User: The target is the flagellar secretion chaperone FliS from the PVC group.

Target sequence: MIAQQYETQKVLSASPMELILMLYDGALRSLSQALAAFDLADDIERMNGIHEQLLRAQDFITELACSLDIERGGELAEQLNRLYEFMLHHLAVANSEKQRKPVEDVKSMLTELRNSWSQAMERVPREEQPEPVPVDRTGSFRISG

Starting minibinder: MSWDEDPPEILREVLDRLRALVGDAADDDDDDDDDDREEAVELFEYIRGRMRERGSETREFLANLA

Backbone model:
């Protein structure tokens, strides 16, 4: 078993944004392996490889979509969610019809998004910690009712 | 679901918004409104907070998917 598992220690210590990048990288790795499976000569290995790797990629993308908070309703979050939904649909069609092109399209989109997030993480200051609001009085209460 | 949108156009818009976070497209000719950048930073920080809240589930997913 090759066990290209994410090592438990690395996952436990990853920062929140590192987790996001790990999800992107997992999806991209699965898409690359699906593309490689299209070139397998054995029909059974080819069909199983495409199926398994595309499903795995969809699992990573689904987890990315779960990381969004559409409840806040920002346009950027809605656009990201629409892109993830498109990718999930596009990959399902690619799997059903065994078509390489949609897989390449999704891989290209995810690559651009991943690179943009990585650059943003380098440029956004990593703190901006808000200061706690001091408050420590107010023993007031009613006795005379 | 709506599939009649143009996904490449949507992607470009998202990438443009993320470039505002980086703040150096080098061809900015309009910076009289910082609201786009602040909105993107707020989303980035909110996603960061959400991953702190559900990080256990995401970490379990990553550890088990291998």
């Amino acid at each position: 078993m090759i066990a290209q598992q994410y090592e438990t220690q690395k996952v436990l210590s990853a920062s929140p944004m590192e987790l996001i990048l790990m999800l992107y990288d997992g999806a991209l790795r699965s898409l690359s392996q699906a593309l490689a499976a299209f070139d397998l000569a054995d029909d059974i290995e080819r069909m199983n490889g495409i199926h398994e790797q595309l499903l795995r990629a969809q699992d990573f993308i689904t987890e990315l979509a779960c990381s969004l908070d559409i409840e806040r309703g920002g346009e950027l979050a809605e656009q990201l969610n629409r892109l993830y939904e498109f990718m999930l649909h596009h990959l399902a069609v690619a799997n059903s019809e065994k078509q390489r092109k949609p897989v390449e399209d999704v891989k290209s989109m995810l690559t651009e998004l991943r690179n943009s997030w990585s650059q943003a993480m380098e440029r956004v200051p990593r703190e901006e910690q808000p200061e706690p609001v001091p408050v420590d009085r107010t023993g007031s209460f009613r006795i005379s009712g | 679901m709506s599939w009649d949108e143009d996904p490449p156009e949507i992607l470009r818009e998202v990438l443009d918004r993320l470039r505002a976070l980086v703040g150096d497209a080098a061809d900015d000719d309009d910076d009289d409104d910082d609201d786009d950048r602040e909105e993107a930073v707020e989303l980035f920080e909110y996603i960061r907070g959400r991953m702190r809240e559900r990080g256990s589930e995401t970490r379990e997913f990553l550890a088990n998917l291998a």

Advisor: Every structure and every verdict on binding here comes from computational prediction, with nothing measured.

User: Could Leu18Phe/Leu21Tyr/Gly49Glu/Met51Leu in the binder boost predicted binding? On the target, Leu18 touches Ser116 and Trp117, Leu21 touches Ala120 and Val124, and Met51 touches Pro16, Leu19 and Ile20. Gly49 has no steady partner.

Advisor: Yes, it likely does, and this mutant becomes the template, the best design so far. Glu49 forms a salt bridge with target Arg72. Phe18 keeps both partners, Tyr21 keeps Ala120, and Leu51 trades Leu19 for Ser67. The new charge pair may help, but the four substitutions share the credit.

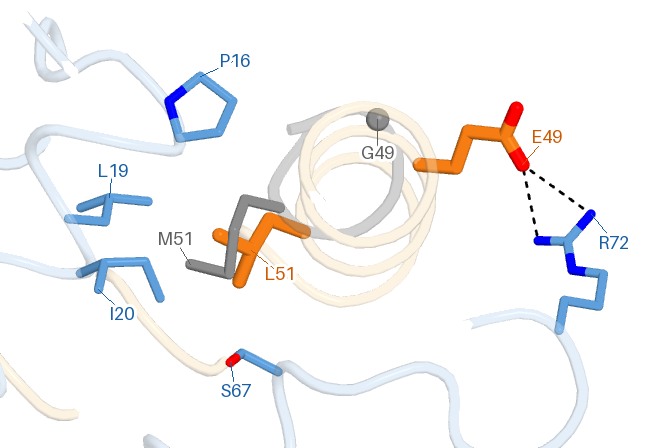
Met51Leu and Gly49Glu near target Pro16, Ile20, Ser67 and Arg72, with old side chains gray, new ones orange and target residues blue. In every panel, a dashed line is a polar contact in that particular model; the discussion ignores those that don't recur across predictions.

User: Is predicted binding diminished by Ser2Val, at a loop position with no steady target contact?

Advisor: No, it is about level, so the template stays. Val2 finds no partner either, which probably explains the indifference.

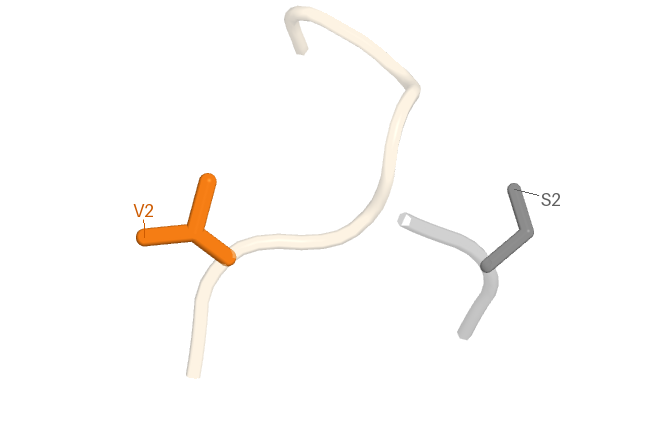
Ser2Val, with the old binder laid onto the new pose and no target residue near enough to draw.

User: Is Met1Phe/Arg59Leu/Leu62Trp likely to hurt? Met1 touches target Glu85. In the second helix, Arg59 hydrogen-bonds to the backbone of target Val11, Leu12 and Ala14, while Leu62 rests on Tyr6, Val11, Met22 and Leu23.

Advisor: Yes, the predicted loss is large, and no reliable complex emerges. Leucine cannot make arginine's side-chain hydrogen bonds, and tryptophan may be too bulky at 62, but neither effect is isolated.

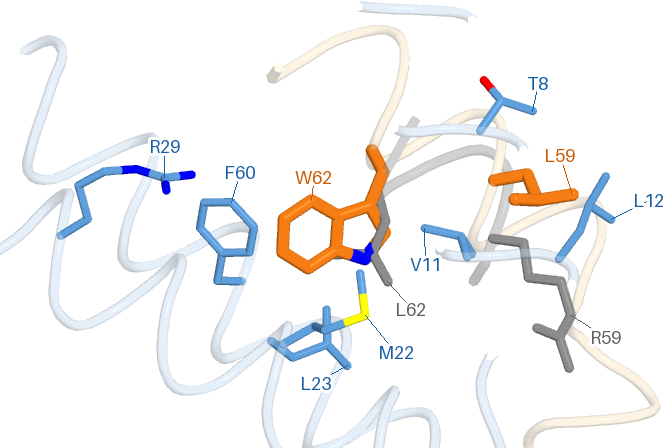
Leu62Trp and Arg59Leu near target Val11, Leu12, Met22, Leu23 and Phe60.

User: Could Ser2Val/Glu42Ala/Ile47Thr strengthen the modelled interaction? Only Ile47 has steady contacts, with target Ile20, Leu68 and Trp117.

Advisor: Yes, binding is predicted to improve, making this the template. Thr47 meets target Ile20 and Ser67, Ala42 grazes Gly73, and binder Leu43 now reaches target Leu80 and Trp117. A smaller residue at 47 may let the helix settle closer. Ser2Val was neutral alone, pointing toward the other two substitutions.

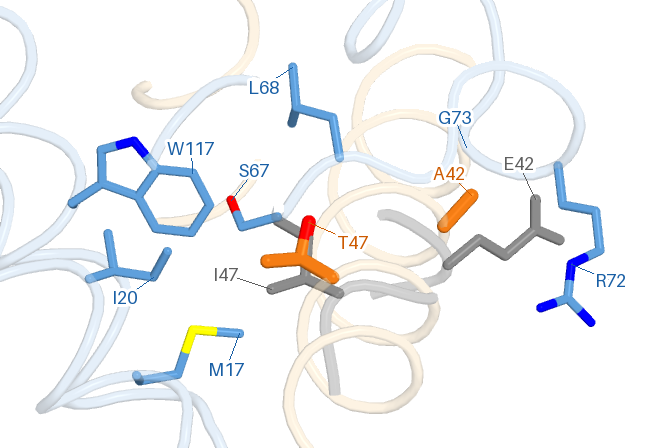
Ile47Thr and Glu42Ala near target Ile20, Ser67, Leu68, Gly73 and Trp117.

User: Is expected binding weaker with Val14Gln/Arg48Glu/Leu62Tyr? Val14 sits against target Leu76, Gln79, Leu80 and Leu83. Arg48 touches Pro16 and pairs with Glu128, and Leu62 contacts Val11, Met22 and Leu23.

Advisor: Yes, it is predicted to be much weaker. Gln14 keeps only target Leu80 and Leu83, Glu48 loses the salt bridge, and Tyr62 exchanges Leu23 for Phe60. Putting polar groups into two greasy patches while reversing a charge could all contribute.

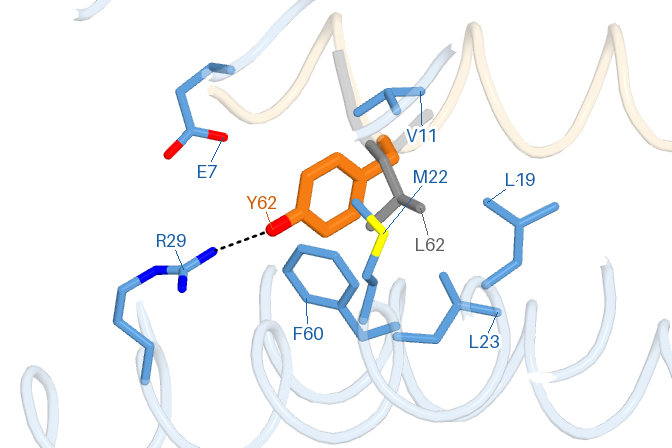
Leu62Tyr near target Val11, Met22, Leu23 and Phe60.

User: Should Ile10Val/Leu15Met/Ala42Met harm the predicted interaction? Ile10 touches target Gln79 and Leu83, Leu15 touches Glu112 and Leu113, and Ala42 skims Gly73.

Advisor: No, it probably stays the same, and the template stands. Val10 keeps both partners, Met15 retains only target Glu112, and Met42 brushes Arg72, Gly73 and Gly74. These positions seem to tolerate such nonpolar exchanges.

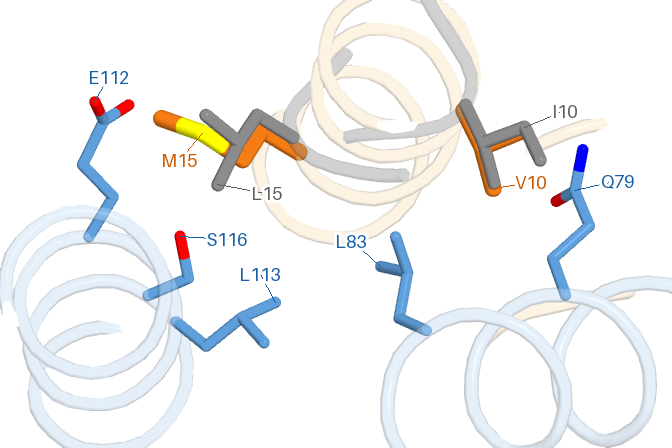
Leu15Met and Ile10Val near target Gln79, Leu83, Glu112 and Leu113.

User: Could Phe18Leu/Phe44Glu/Leu62Thr raise predicted affinity? Phe18 lies on target Ser116 and Trp117, Phe44 on Met17, Trp117 and Ala120, and Leu62 on Val11, Met22 and Leu23.

Advisor: No, it likely falls sharply, and the binder cannot be placed with confidence. The starting design docks with Leu18, so suspicion falls more on a charge beside target Trp117 and a short polar side chain at 62.

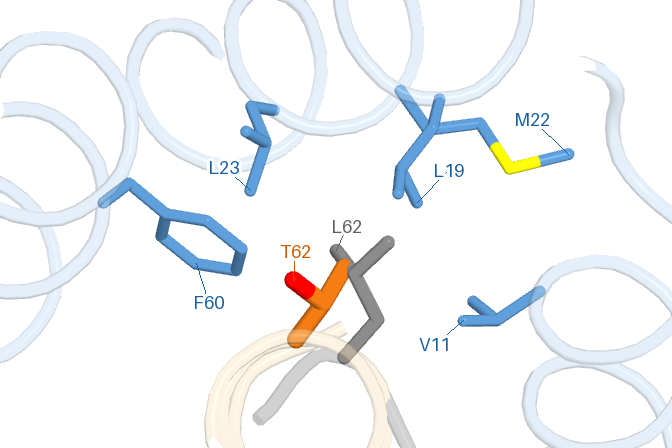
Leu62Thr near target Val11, Leu19, Met22, Leu23 and Phe60.

User: Is computed binding diminished by Phe61Asn? The ring contacts target Leu23, Asp59, Phe60 and Glu63.

Advisor: No, it is roughly unchanged in the prediction, and the template is kept. Asn61 hydrogen-bonds to target Glu63, while binder Leu62 picks up target Phe60. These gains may offset the missing ring.

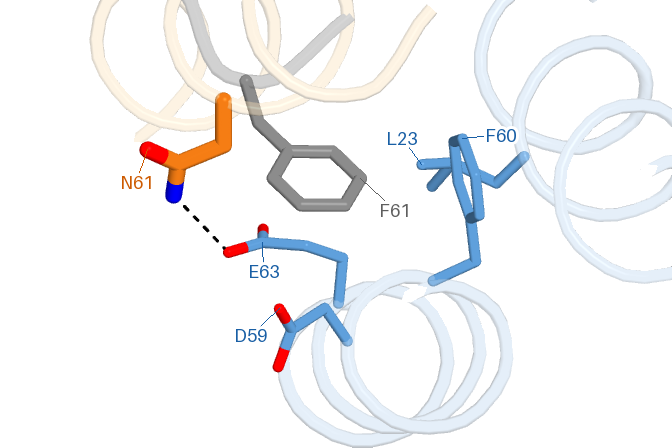
Phe61Asn near target Leu23, Asp59, Phe60 and Glu63.

User: Is Tyr21Ile/Leu43Val/Tyr46Arg/Arg52Val likely to hurt? Tyr21 touches target Ala120. Leu43 nestles among Leu76, Ala77, Leu80 and Trp117, and Tyr46 lies along Asp69, Arg72 and Gly73. Arg52 has no steady partner.

Advisor: Yes, predicted binding drops. Ile21 adds target Arg123 and Val124, and Val52 grazes Pro16, but Val43 reaches only Leu76. Arg46 hydrogen-bonds to the backbone of target Arg72 yet brings two positive charges together. Lost packing and repulsion are both plausible causes.

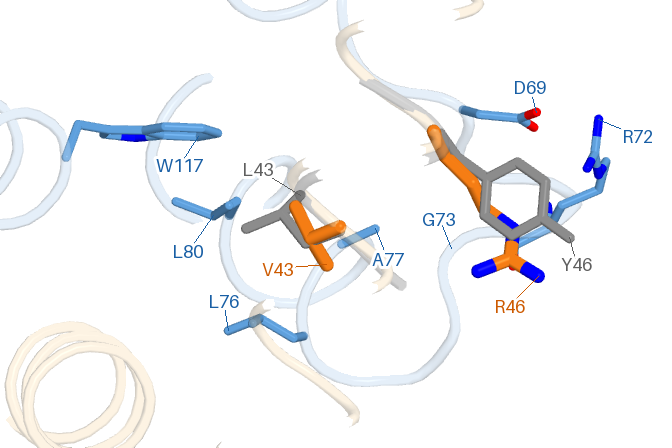
Leu43Val and Tyr46Arg near target Arg72, Leu76, Ala77, Leu80 and Trp117.

User: Could Thr47Glu/Arg50Val/Glu53Asp boost modelled binding? Thr47 touches target Ile20 and Ser67, and Arg50 hydrogen-bonds to the backbone of Cys66 and Leu68. Glu53 makes no lasting contact.

Advisor: No, it likely reduces binding. Glu47 hydrogen-bonds to target Ser67, but its charge sits beside hydrophobic Ile20 and Trp117, which may be costly. Val50 touches Ser67 and Asp69 without the backbone bonds, and Asp53 remains unengaged.

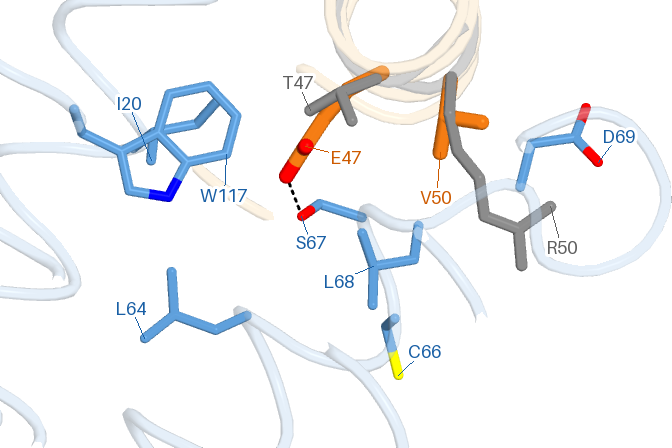
Thr47Glu and Arg50Val near target Ile20, Cys66, Ser67, Leu68 and Trp117.

User: Does predicted binding suffer with Leu11Thr/Arg52Lys/Arg54Ala? Leu11 contacts target Leu83, Met109 and Leu113, and Arg54 forms a salt bridge with Glu63 and touches Cys66. Arg52 is free of steady contacts.

Advisor: Yes, it is expected to suffer badly. Thr11 no longer reaches target Leu113, Ala54 loses both partners, and Lys52 only skims Pro16. Thinner hydrophobic packing and the missing charge pair may both matter.

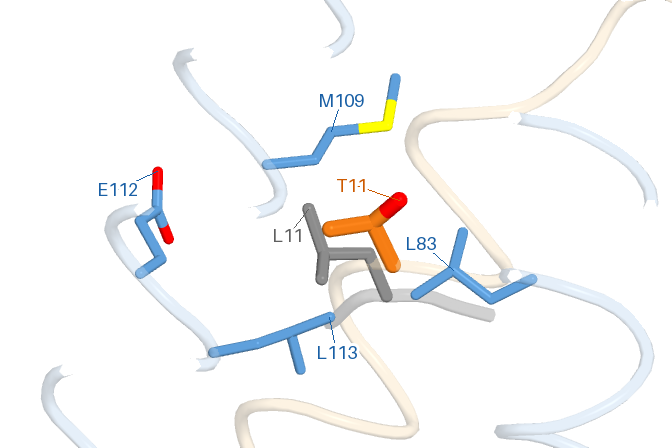
Leu11Thr near target Leu83, Met109, Glu112 and Leu113.

User: Would Val14Phe/Leu43Asn/Leu65Ile harm the computed interaction? Val14 and Leu43 both touch target Leu76 and Leu80, among others. Leu65 rests on Phe60, with its backbone hydrogen-bonded to Arg56.

Advisor: Yes, the predicted damage is severe, leaving no trustworthy binding arrangement. Phe14 might crowd the hydrophobic patch, while Asn43 would put a polar amide into it, though the blame cannot be apportioned.

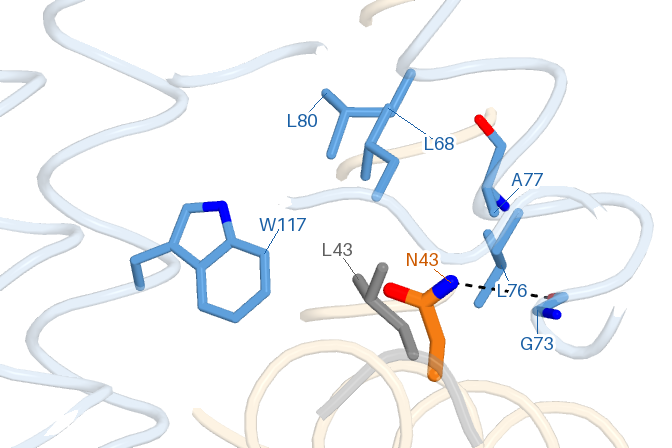
Leu43Asn near target Leu76, Ala77, Leu80 and Trp117.

User: Could Leu11Met/Leu51Phe/Thr58Ile improve predicted affinity? Leu11 touches target Leu83, Met109 and Leu113, Leu51 touches Pro16, Ile20 and Ser67, and Thr58 touches Leu19 and Leu23.

Advisor: No, it likely lowers it. Met11 adds target Glu112, Phe51 adds Leu19 and Leu23, and Ile58 keeps its partners. However, binder Val14, Leu15 and Thr47 each lose a contact. The extra bulk may displace neighbors, but the contacts give no clear explanation.

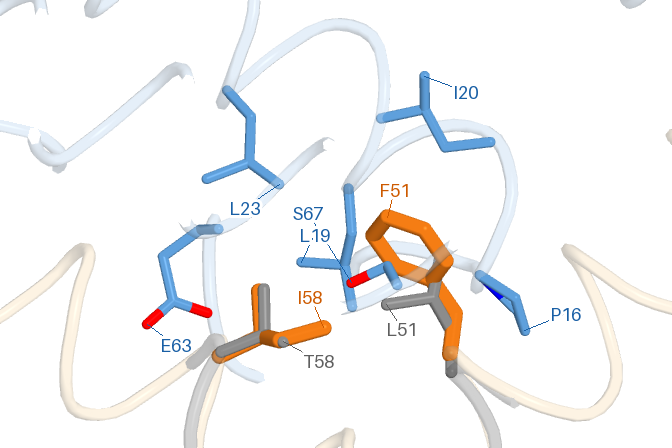
Leu51Phe and Thr58Ile near target Pro16, Leu19, Ile20, Leu23 and Ser67.

User: Is modelled binding diminished by Glu5Pro/Phe18Asp/Leu51Asn? Glu5 pairs with target Arg82, Phe18 covers Ser116 and Trp117, and Leu51 meets Pro16, Ile20 and Ser67.

Advisor: Yes, greatly, and the prediction settles on no dependable complex. Pro5 cannot form the salt bridge, and Asp18 and Asn51 probably suit their largely nonpolar surroundings poorly.

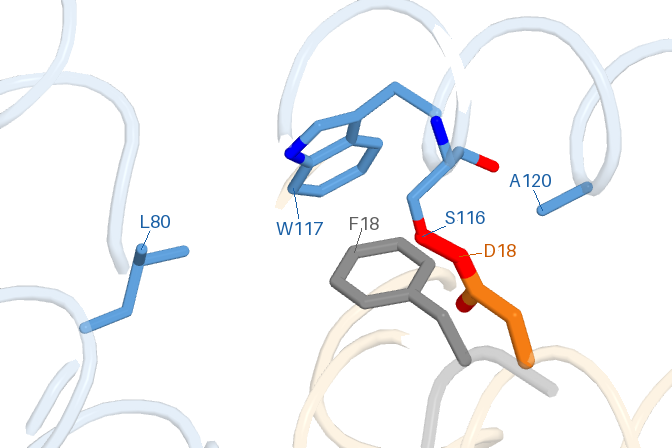
Phe18Asp near target Leu80, Ser116, Trp117 and Ala120.

User: Is Val2Ile/Glu39Gln/Arg59Tyr likely to hurt? Val2 has no steady partner. Glu39 hydrogen-bonds to the backbone of target Glu75 and Leu76, close to Glu75's negative charge. Arg59 bonds to the backbone of Val11, Leu12 and Ala14.

Advisor: No, predicted binding stays about level, and the template is unchanged. Ile2 stays unengaged, Gln39 keeps the hydrogen bonds without the charge, and Tyr59 lies on target Val11 and Leu12. Arg59's bonds appear dispensable here, perhaps offset by ring packing or relieved repulsion.

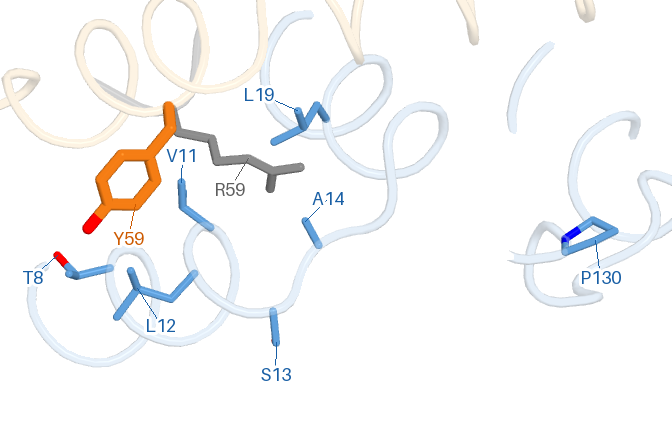
Arg59Tyr near target Val11, Leu12, Ala14 and Leu19.

User: Could Pro7Met/Leu43Ile/Arg50Lys/Arg59Tyr boost expected binding? Pro7 touches target Phe86, and Leu43 touches Leu76, Ala77, Leu80 and Trp117. Arg50 bonds to the backbone around Ser67, and Arg59 to that around Leu12.

Advisor: No, a large drop is predicted. Met7 keeps target Phe86, and Tyr59 bonds to the backbone of Ala14. Ile43 gains Leu68 but loses Leu80 and Trp117, while Lys50 only touches Ser67. Since Tyr59 was tolerated before, the losses at 43 and 50 are likelier causes.

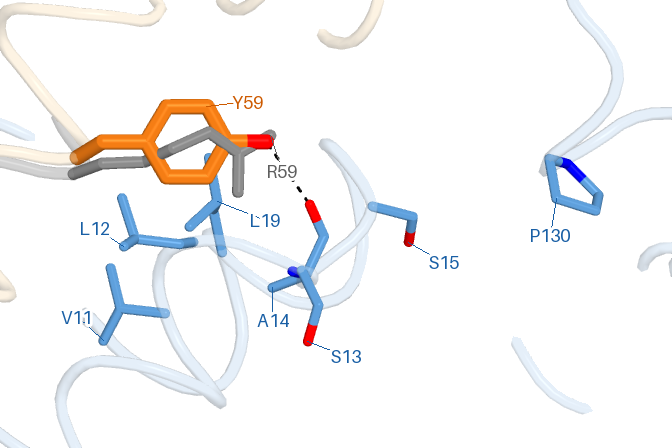
Arg59Tyr near target Val11, Leu12, Ser13, Ala14 and Leu19.

User: Is predicted binding weakened by Phe44Ile? The ring contacts target Met17, Trp117 and Ala120.

Advisor: No, it is predicted to strengthen, and this mutant becomes the template. Ile44 keeps target Met17 and Trp117, and binder Arg48 gains Met17 and Val124. This lone substitution earns the credit, perhaps because a smaller hydrophobe makes room for its neighbor.

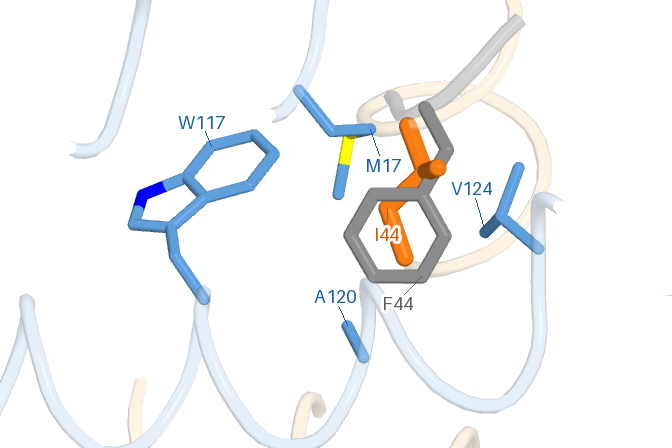
Phe44Ile near target Met17, Trp117, Ala120 and Val124.

User: Should Glu13Leu/Val14Ile/Leu65Phe harm the modelled interaction? Glu13 hydrogen-bonds to target Gln79, and Val14 touches Leu76, Gln79 and Leu83. Leu65 rests on Phe60, with a backbone bond to Arg56.

Advisor: No, it is predicted to help, giving a new template. Leu13 leans on target Gln79, Ile14 on Gln79 and Leu80, and Phe65 on Arg56 and Phe60. Added nonpolar surface may outweigh the lost hydrogen bonds, though no substitution is isolated.

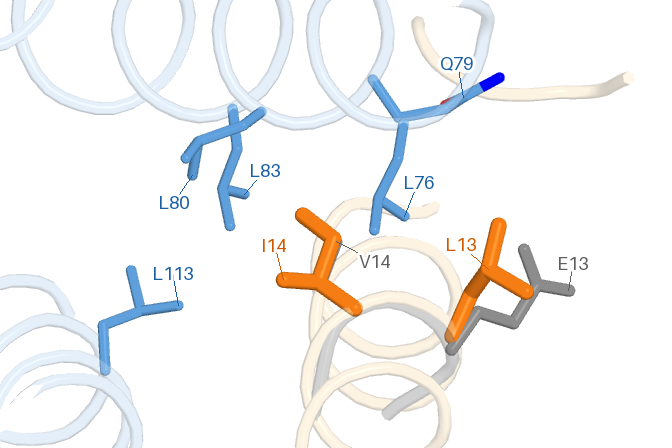
Val14Ile and Glu13Leu near target Leu76, Gln79, Leu80 and Leu83.

User: Which design is best overall?

Advisor: That last mutant, which has a confidently modelled interface and is predicted to bind far better than the starting design.

Final sequence: MVWDEDPPEILRLILDRFRAYVGDAADDDDDDDDDDREEAVALIEYTRERLRERGSETREFLANFA

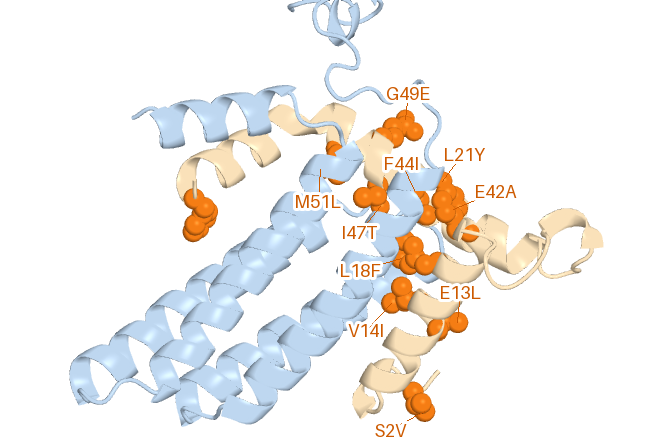
The final complex, with the target pale blue, the binder pale orange and side chains that differ from the start as orange spheres.

User: What does this target want from a binder?

Advisor: The predictions favor two helices presenting well-sized hydrophobic side chains. On the first, binder Leu11 meets target Leu83, Met109 and Leu113, Ile14 meets Leu80, and Phe18 covers Trp117. On the second, Leu43 reaches target Leu76, Leu80 and Trp117, with Ile44 and the small Thr47 alongside. Leu51 meets target Pro16 and Ile20, Leu62 meets Val11, Met22 and Leu23, and Phe65 meets Phe60.

They also favor polar partners around that core: binder Glu49 for target Arg72, Arg54 for Glu63, and Arg50 for the backbone of Cys66 and Leu68. Binder positions 2, 10, 15, 59 and 61 allow some variation.

They disfavor charges at binder positions 18, 44 and 47, polar residues at 11, 14 and 51, large rings at 14 and 51, and the replacements tried for Leu43, Arg50 and Leu62. These warnings come from combined substitutions, so each is an inference. Only Phe44Ile improves predicted binding on its own, suggesting that fit can matter more than size.